Engineer: The target is bis(5'-nucleosyl)-tetraphosphatase (symmetrical) from Bacillota, possibly one domain of it: MPGSLPERPGKVPQALPLQALSLEEALRRAQLKAQATLSPGRYRHVVRVVEMARRLAGHHATDPRPVELAAWIHDLARERPPGELLRLARQAGWEPDAAERADPILLHGPVAAWEAAQEGLTHDPEVLEAVRWHTTARPGLGRTGCLLFLADKLEPGRTYPGVEELRRLAFRDLDQAMAAVLDDLIRYCLDRGLWLPEATVAARNQWLRRGAGTAGGDAKS

The starting design is a nanobody: QWQLVESGGGLVQAGGSLRLSCTASGFTFSTFNIGWYRQTAGNEREWVAFISLRGGTLYADSVKGRFTISRDNAKNTVYLQMNSLKPEDTAVYYCAAYKYKLKPTLVLIEYWGQGTPVTVSS

Predicted complex (target, then binder):
């Protein structure tokens, strides 16, 4: 009898067999985890980031749910001891670079993304990218990543000089806002003598070019 | 060389039970998440149950309350206890071991078993 077994499917695309939670349930679980895990002050920051990300997404005609999920996740590892961040990054297969060894807090985004994926909270590569790169950005960061990066830097609790103008710019032009916030981040690092992540510099140059195109050519000024 | 081997499938009457096993060799089982999946002829493979490396579990709505996933890292084995079986549960059942590596983007590493057939007669 040719009772042949069903043919195995070809190589499964990276996301398909891993669908575990609806987006609605993932959002609920991520919020509960943030509330249970983070100090009250950090949790309030996360709430403000979620609200700012929602507003930015809506204003720019983007489904807000992916960036809301990324926002709930982005700081889950933020209050971990430095030694733990280093160990978890290595367990996840990432060798910290010199900047990350000097300031392990730079790993809180990467570790949060890795843990969310490992626990089955989300497998959405756009959400995971947004979380992973929310501190430094990177060249080629997608729309969700840009929205989270901006929301994290611009949420209403931020009071640094110039933040109101950056908020107004973000609600006007995302590419120009990315370039401007990246400039501000670079100035902050230089002023404080901090390691300047290479990804931040590369992202800044990419968005400088994009933003100049949308601003009507004021880059020379 | 890695291997994942499912066992415990067979023919069972509706309302009955089966326990599937998935045993790993050739890789560090304890660092992987494990999922059970099933596939009927002509259809896409569907997710059934998940257990994380830390023991957290998730279930598809169609099997919640009837199926239980568990792992024994000392034996490199994951189990799927299937109770109150229905004809709709008839499928080839696969286990998969996977983990994420933290790179510029997160990268999925996955291993699949060959499958074990389950038939639930009405």
């Amino acid at each position: 009898m040719p009772g042949s077994l069903p043919e195995r499917p070809g190589k499964v695309p990276q996301a398909l067999p891993l669908q575990a939670l609806s987006l609605e349930e993932a959002l609920r679980r991520a919020q509960l985890k943030a509330q249970a895990t983070l100090s009250p002050g950090r949790y309030r920051h996360v709430v403000r980031v979620v609200e700012m990300a929602r507003r930015l997404a809506g204003h720019h005609a983007t489904d807000p749910r992916p960036v809301e999920l990324a926002a709930w996740i982005h700081d889950l590892a933020r209050e971990r001891p430095p030694g733990e961040l280093l160990r978890l990054a290595r367990q996840a297969g990432w060798e910290p670079d010199a900047a990350e060894r000097a300031d392990p807090i730079l790993l809180h985004g990467p570790v949060a993304a890795w843990e969310a994926a490992q626990e089955g909270l989300t497998h959405d590569p756009e959400v995971l990218e947004a979380v992973r790169w929310h501190t430094t950005a990177r060249p080629g960061l997608g729309r969700t990543g840009c929205l989270l990066f901006l929301a994290d830097k611009l949420e209403p609790g931020r009071t640094y000089p110039g933040v109101e103008e950056l908020r107004r710019l973000a609600f006007r032009d995302l590419d120009q806002a990315m370039a401007a916030v990246l400039d501000d981040l670079i100035r902050y690092c230089l002023d404080r003598g901090l390691w300047l992540p290479e990804a931040t510099v590369a992202a800044r140059n990419q968005w400088l070019r994009r933003g100049a195109g949308t601003a009507g050519g004021d880059a020379k000024s | 060389q890695w291997q994942l081997v499912e066992s415990g499938g067979g023919l069972v009457q509706a309302g009955g039970s089966l326990r599937l096993s998935c045993t790993a060799s050739g890789f560090t089982f304890s660092t992987f998440n494990i999922g059970w999946y099933r596939q009927t002829a002509g259809n896409e493979r569907e997710w059934v149950a998940f257990i994380s490396l830390r023991g957290g579990t998730l279930y598809a709505d169609s099997v919640k309350g009837r199926f239980t996933i568990s792992r024994d890292n000392a034996k490199n084995t994951v189990y799927l206890q299937m109770n109150s079986l229905k004809p709709e549960d008839t499928a080839v059942y696969y286990c998969a071991a996977y983990k994420y590596k933290l790179k510029p983007t997160l990268v999925l590493i996955e291993y699949w078993g060959q499958g074990t057939p389950v038939t639930v007669s009405s």

How does it sit?

Analyst: Every structure and binding effect here is a computational prediction, not a measurement. Numbering is sequential along each chain. The binder's CDR3 lays tyrosines and leucines across a surface that includes target Leu18, Trp94, Trp114 and His123. CDR1 hydrogen-bonds to target Gln118, CDR2 meets the acidic pair Glu115 and Glu119, and the framework rests against the target's N-terminal stretch.

Engineer: What does Tyr100Phe do in the binder's CDR3?

Analyst: Tyr100 lies against target Ala117 and His123, hydrogen-bonding to His123 and, through its backbone, to Trp114 and Gln118. Predicted binding is far weaker than for the starting design. No reliable pose emerges. Phenylalanine lacks only the hydroxyl, which suggests that the bond to His123 matters.

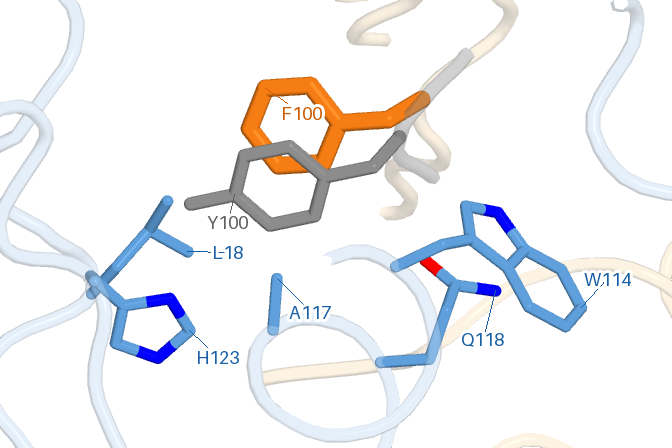
Tyr100Phe laid onto the earlier pose, with the old side chain gray, the new one orange, and target residues, including Ala117 and His123, blue. Dashes in these pictures mark polar contacts in a single prediction; the description keeps to bonds found in a majority of the models.

Engineer: And Tyr98Lys, in the same loop?

Analyst: Tyr98 rests against target Leu18 and His123. This mutant scores far below the starting design and cannot be placed with confidence. A flexible, charged chain is probably a poor substitute for a broad ring there.

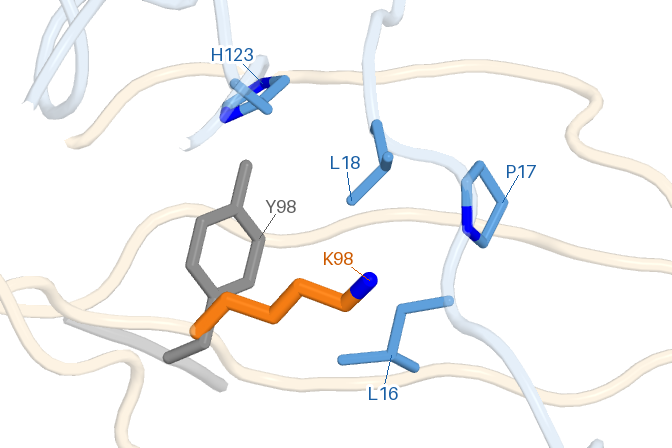
Tyr98Lys beside target Leu16, Pro17, Leu18 and His123.

Engineer: What about Leu102Trp?

Analyst: Leu102, also in CDR3, nestles among target Ala92, Trp94, Pro110 and Arg132, with a backbone-to-backbone hydrogen bond to Ala92. The mutation is predicted to diminish binding sharply relative to the start. There is no dependable pose, perhaps because tryptophan is too large for that hollow.

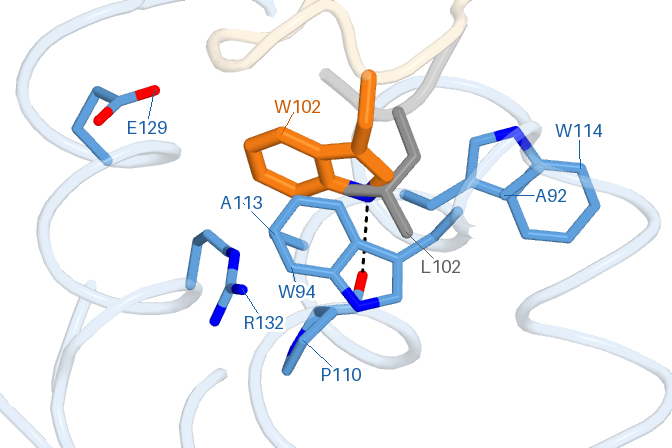
Leu102Trp among target residues including Ala92, Trp94, Pro110 and Arg132.

Engineer: How does Leu53Phe fare in CDR2?

Analyst: Leu53 only grazes target Gln91 and Gln118. The mutation is expected to enhance affinity over the start, making this the best design so far. Phe53 settles against target Trp114 and Gln118, and binder Ser52 gains contact with target Glu119. The larger ring seems to reach surface that leucine leaves uncovered.

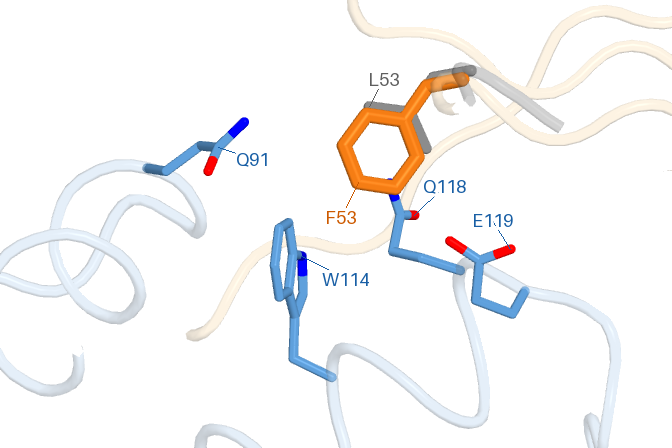
Leu53Phe with target Gln91, Trp114, Gln118 and Glu119.

Engineer: With Phe53 carried forward, what does Phe50Ile do?

Analyst: Phe50, in CDR2, covers target Glu119 and Gly120. The mutant scores far below the best design so far, and its placement is uncertain. Glycine leaves the target's backbone exposed, and a flat ring may fit over it better than branched isoleucine.

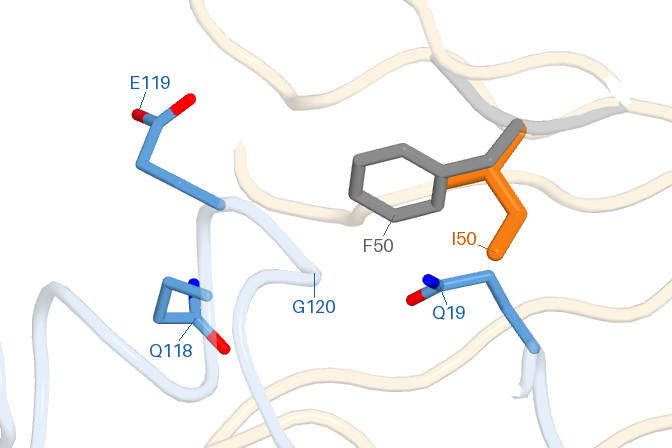
Phe50Ile laid onto the earlier pose, near target Gln19, Gln118, Glu119 and Gly120.

Engineer: And Pro104Ser, in CDR3?

Analyst: Pro104 leans on target Trp94 and Trp133, and its backbone hydrogen-bonds to Arg132. The mutation is predicted to boost binding and is kept. In a shifted pose, the Ser104 backbone bonds to target Arg132 and Trp133, and binder Lys103 gains a backbone bond to Arg132, although binder Tyr98 loses a hydrogen bond to target His123. Replacing proline frees the backbone and supplies an amide hydrogen, which may allow the new bonding.

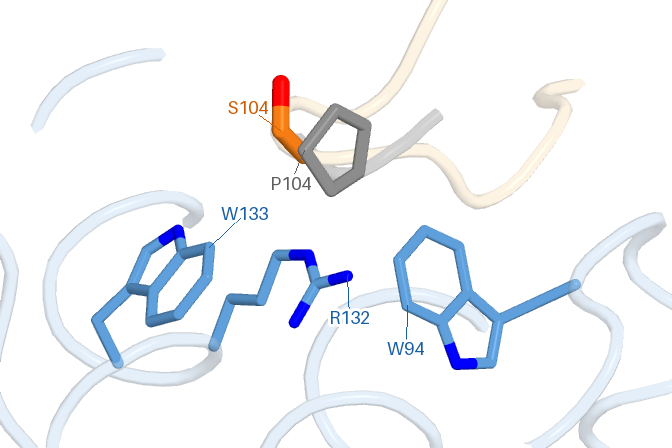
Pro104Ser beside target Trp94, Arg132 and Trp133.

Engineer: On the design with Phe53 and Ser104, what about Lys101Ala?

Analyst: Lys101, in CDR3, merely brushes target Ala92. Predicted binding is weaker with alanine, which brushes the same residue. The pose moves, taking binder Lys64 away from the similarly charged target Arg29. That should help if anything, so the contacts do not explain the result.

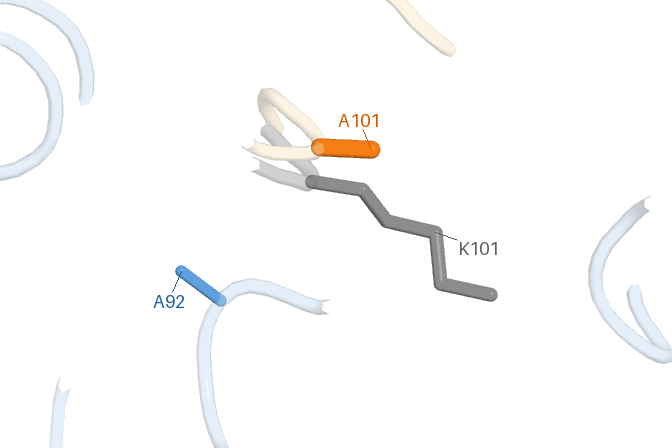
Lys101Ala near target Ala92.

Engineer: What happens with Tyr98Thr?

Analyst: In the best design so far, Tyr98 touches target Leu18 and His123 and hydrogen-bonds to the Ala117 backbone. The mutation is expected to reduce affinity greatly. Thr98 makes no lasting contact, the binder shifts, and its Leu108 loses target Leu18. Taken with the lysine mutant, this suggests that the position needs both tyrosine's reach and its ring.

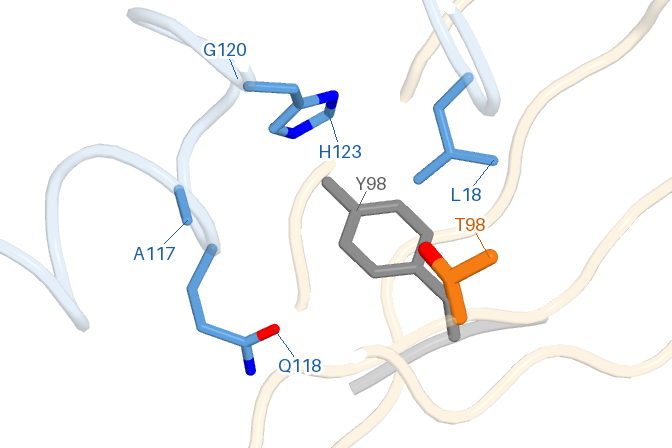
Tyr98Thr with target Leu18, Ala117, Gln118, Gly120 and His123.

Engineer: And Thr105Gln, further along CDR3?

Analyst: Thr105 skims target Arg132 and Arg138. Predicted binding is essentially unchanged, so threonine stays. Glutamine makes only glancing contact with those residues and target Glu129, suggesting that neither side chain contributes much.

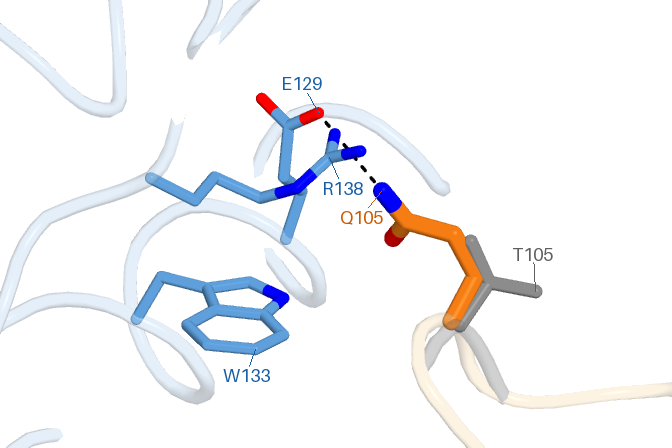
Thr105Gln near target Glu129, Trp133 and Arg138.

Engineer: How about Ser52Asn, in CDR2?

Analyst: Ser52 sits against target Glu119 and hydrogen-bonds to it. The mutation is predicted to weaken binding. Asn52 still touches Glu119 but bonds to its backbone, and the pose changes. Binder Tyr98 gains target Leu16, while binder Asn33 and Tyr37 lose their packing against target Gln118 and Leu18, respectively. The longer side chain may nudge the binder out of its fit.

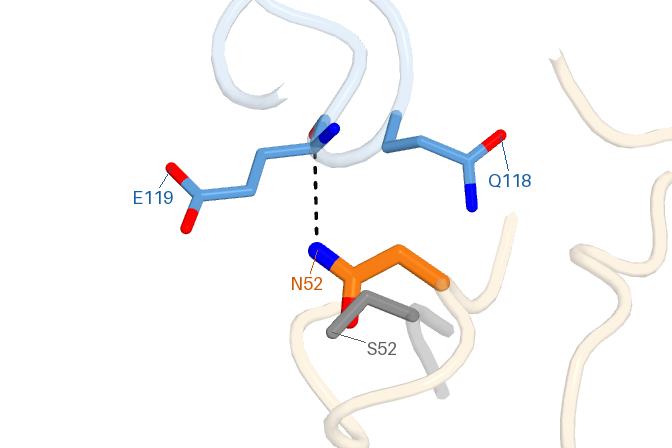
Ser52Asn beside target Gln118 and Glu119.

Engineer: What does Arg54Ser do in that loop?

Analyst: Arg54 lies along target Glu115 and forms salt bridges with Glu115 and Glu119. With serine, predicted binding is much weaker. A hydrogen bond to Glu119 replaces the bridges, and as the pose shifts, binder Asn33 loses packing against target Gln118 and binder Ser104 its bond to target Trp133. The missing positive charge is the likely cause.

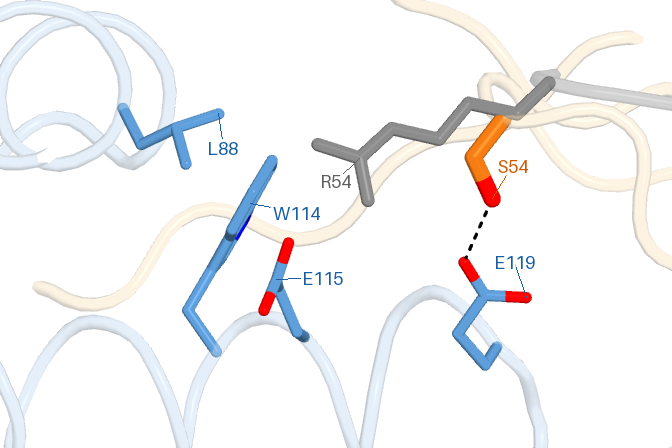
Arg54Ser with target Leu88, Trp114, Glu115 and Glu119.

Engineer: And Tyr100Arg, back in CDR3?

Analyst: Tyr100 still contacts target Ala117 and His123, with its hydrogen bonds intact. The mutant scores far below the best design so far and yields no trustworthy pose. Arginine can donate hydrogen bonds and phenylalanine has the ring, yet neither substitutes, so the site appears to need a ring and hydroxyl together.

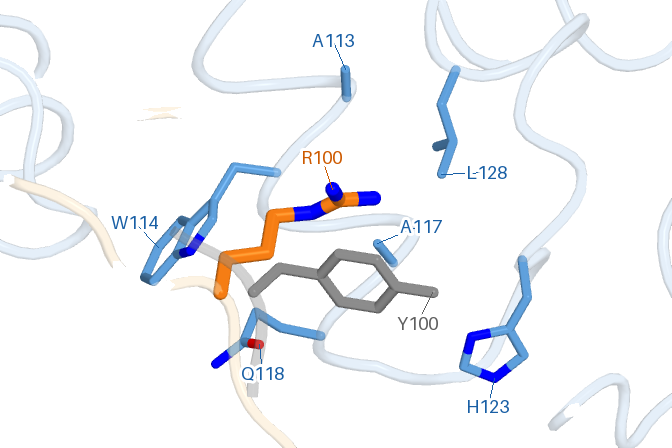
Tyr100Arg laid onto the earlier pose, among target residues including Trp114, Ala117 and His123.

Engineer: What about Arg54Tyr?

Analyst: This again replaces the CDR2 arginine bridging target Glu115 and Glu119. It is expected to reduce affinity. Tyr54 hardly reaches Glu119, and in the altered pose binder Ser52 and Leu106 lose packing against target Glu119 and Leu128, respectively. Neither a small nor a large neutral residue matches arginine, which again points to charge.

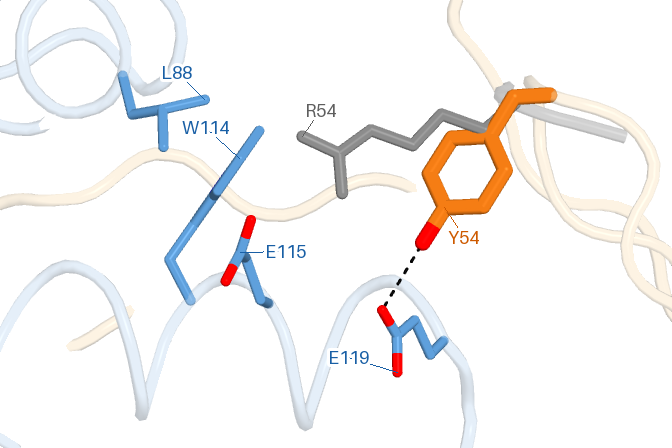
Arg54Tyr with target Leu88, Trp114, Glu115 and Glu119.

Engineer: How does Asn33Ser fare in CDR1?

Analyst: Asn33 presses against target Gln118, hydrogen-bonding to its side chain and backbone. The mutation is predicted to strengthen binding and is kept. Ser33 retains only the backbone bond, but the pose adjusts: binder Tyr98 gains hydrogen bonds to the backbone of target Gln118 and Gly120, and binder Leu106 trades target Leu128 for Arg132. The benefit may be indirect, with a smaller residue letting CDR3 seat better.

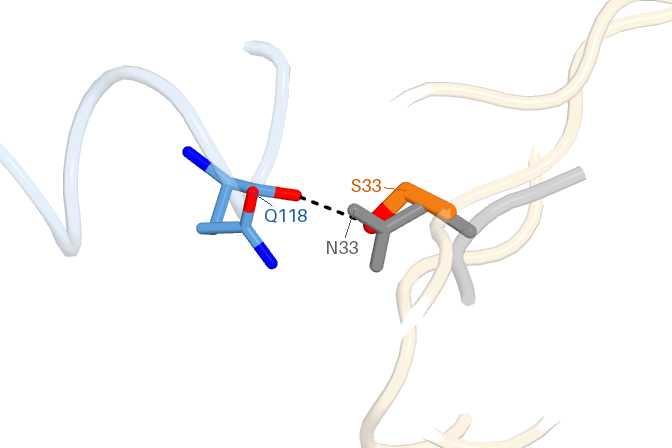
Asn33Ser beside target Gln118.

Engineer: Which design is best overall?

Analyst: The one combining Asn33Ser, Leu53Phe and Pro104Ser. Its predicted binding is far stronger than the starting design's, and its interface is modelled with confidence. Its sequence is: QWQLVESGGGLVQAGGSLRLSCTASGFTFSTFSIGWYRQTAGNEREWVAFISFRGGTLYADSVKGRFTISRDNAKNTVYLQMNSLKPEDTAVYYCAAYKYKLKSTLVLIEYWGQGTPVTVSS

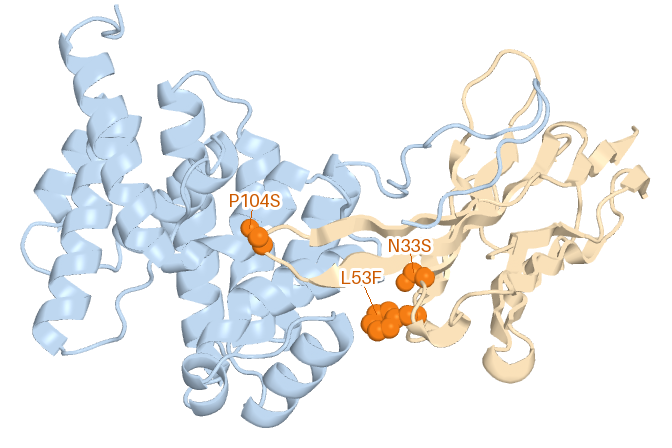
The final complex, with the target pale blue, the binder pale orange, and the side chains from Asn33Ser, Leu53Phe and Pro104Ser as orange spheres.

Engineer: What does this target want from a binder?

Analyst: The predictions favor aromatic rings around the target's stretch from Trp114 to His123. Binder Tyr98 and Tyr100 supply packing and hydrogen bonds, Phe50 covers target Glu119 and Gly120, and Phe53 reaches target Trp114. They also favor a positive arginine at binder position 54, facing target Glu115 and Glu119, and a leucine-sized side chain at 102, beside target Trp94. Serine suits binder positions 33, 52 and 104, probably by leaving room or freeing the backbone to bond.

They disfavor replacing either tyrosine, removing the ring at 50 or the charge at 54, and adding bulk at 52 or 102. Light contact does not guarantee that a binder position is free to change: 105 tolerates glutamine, but alanine at 101 is predicted to weaken binding.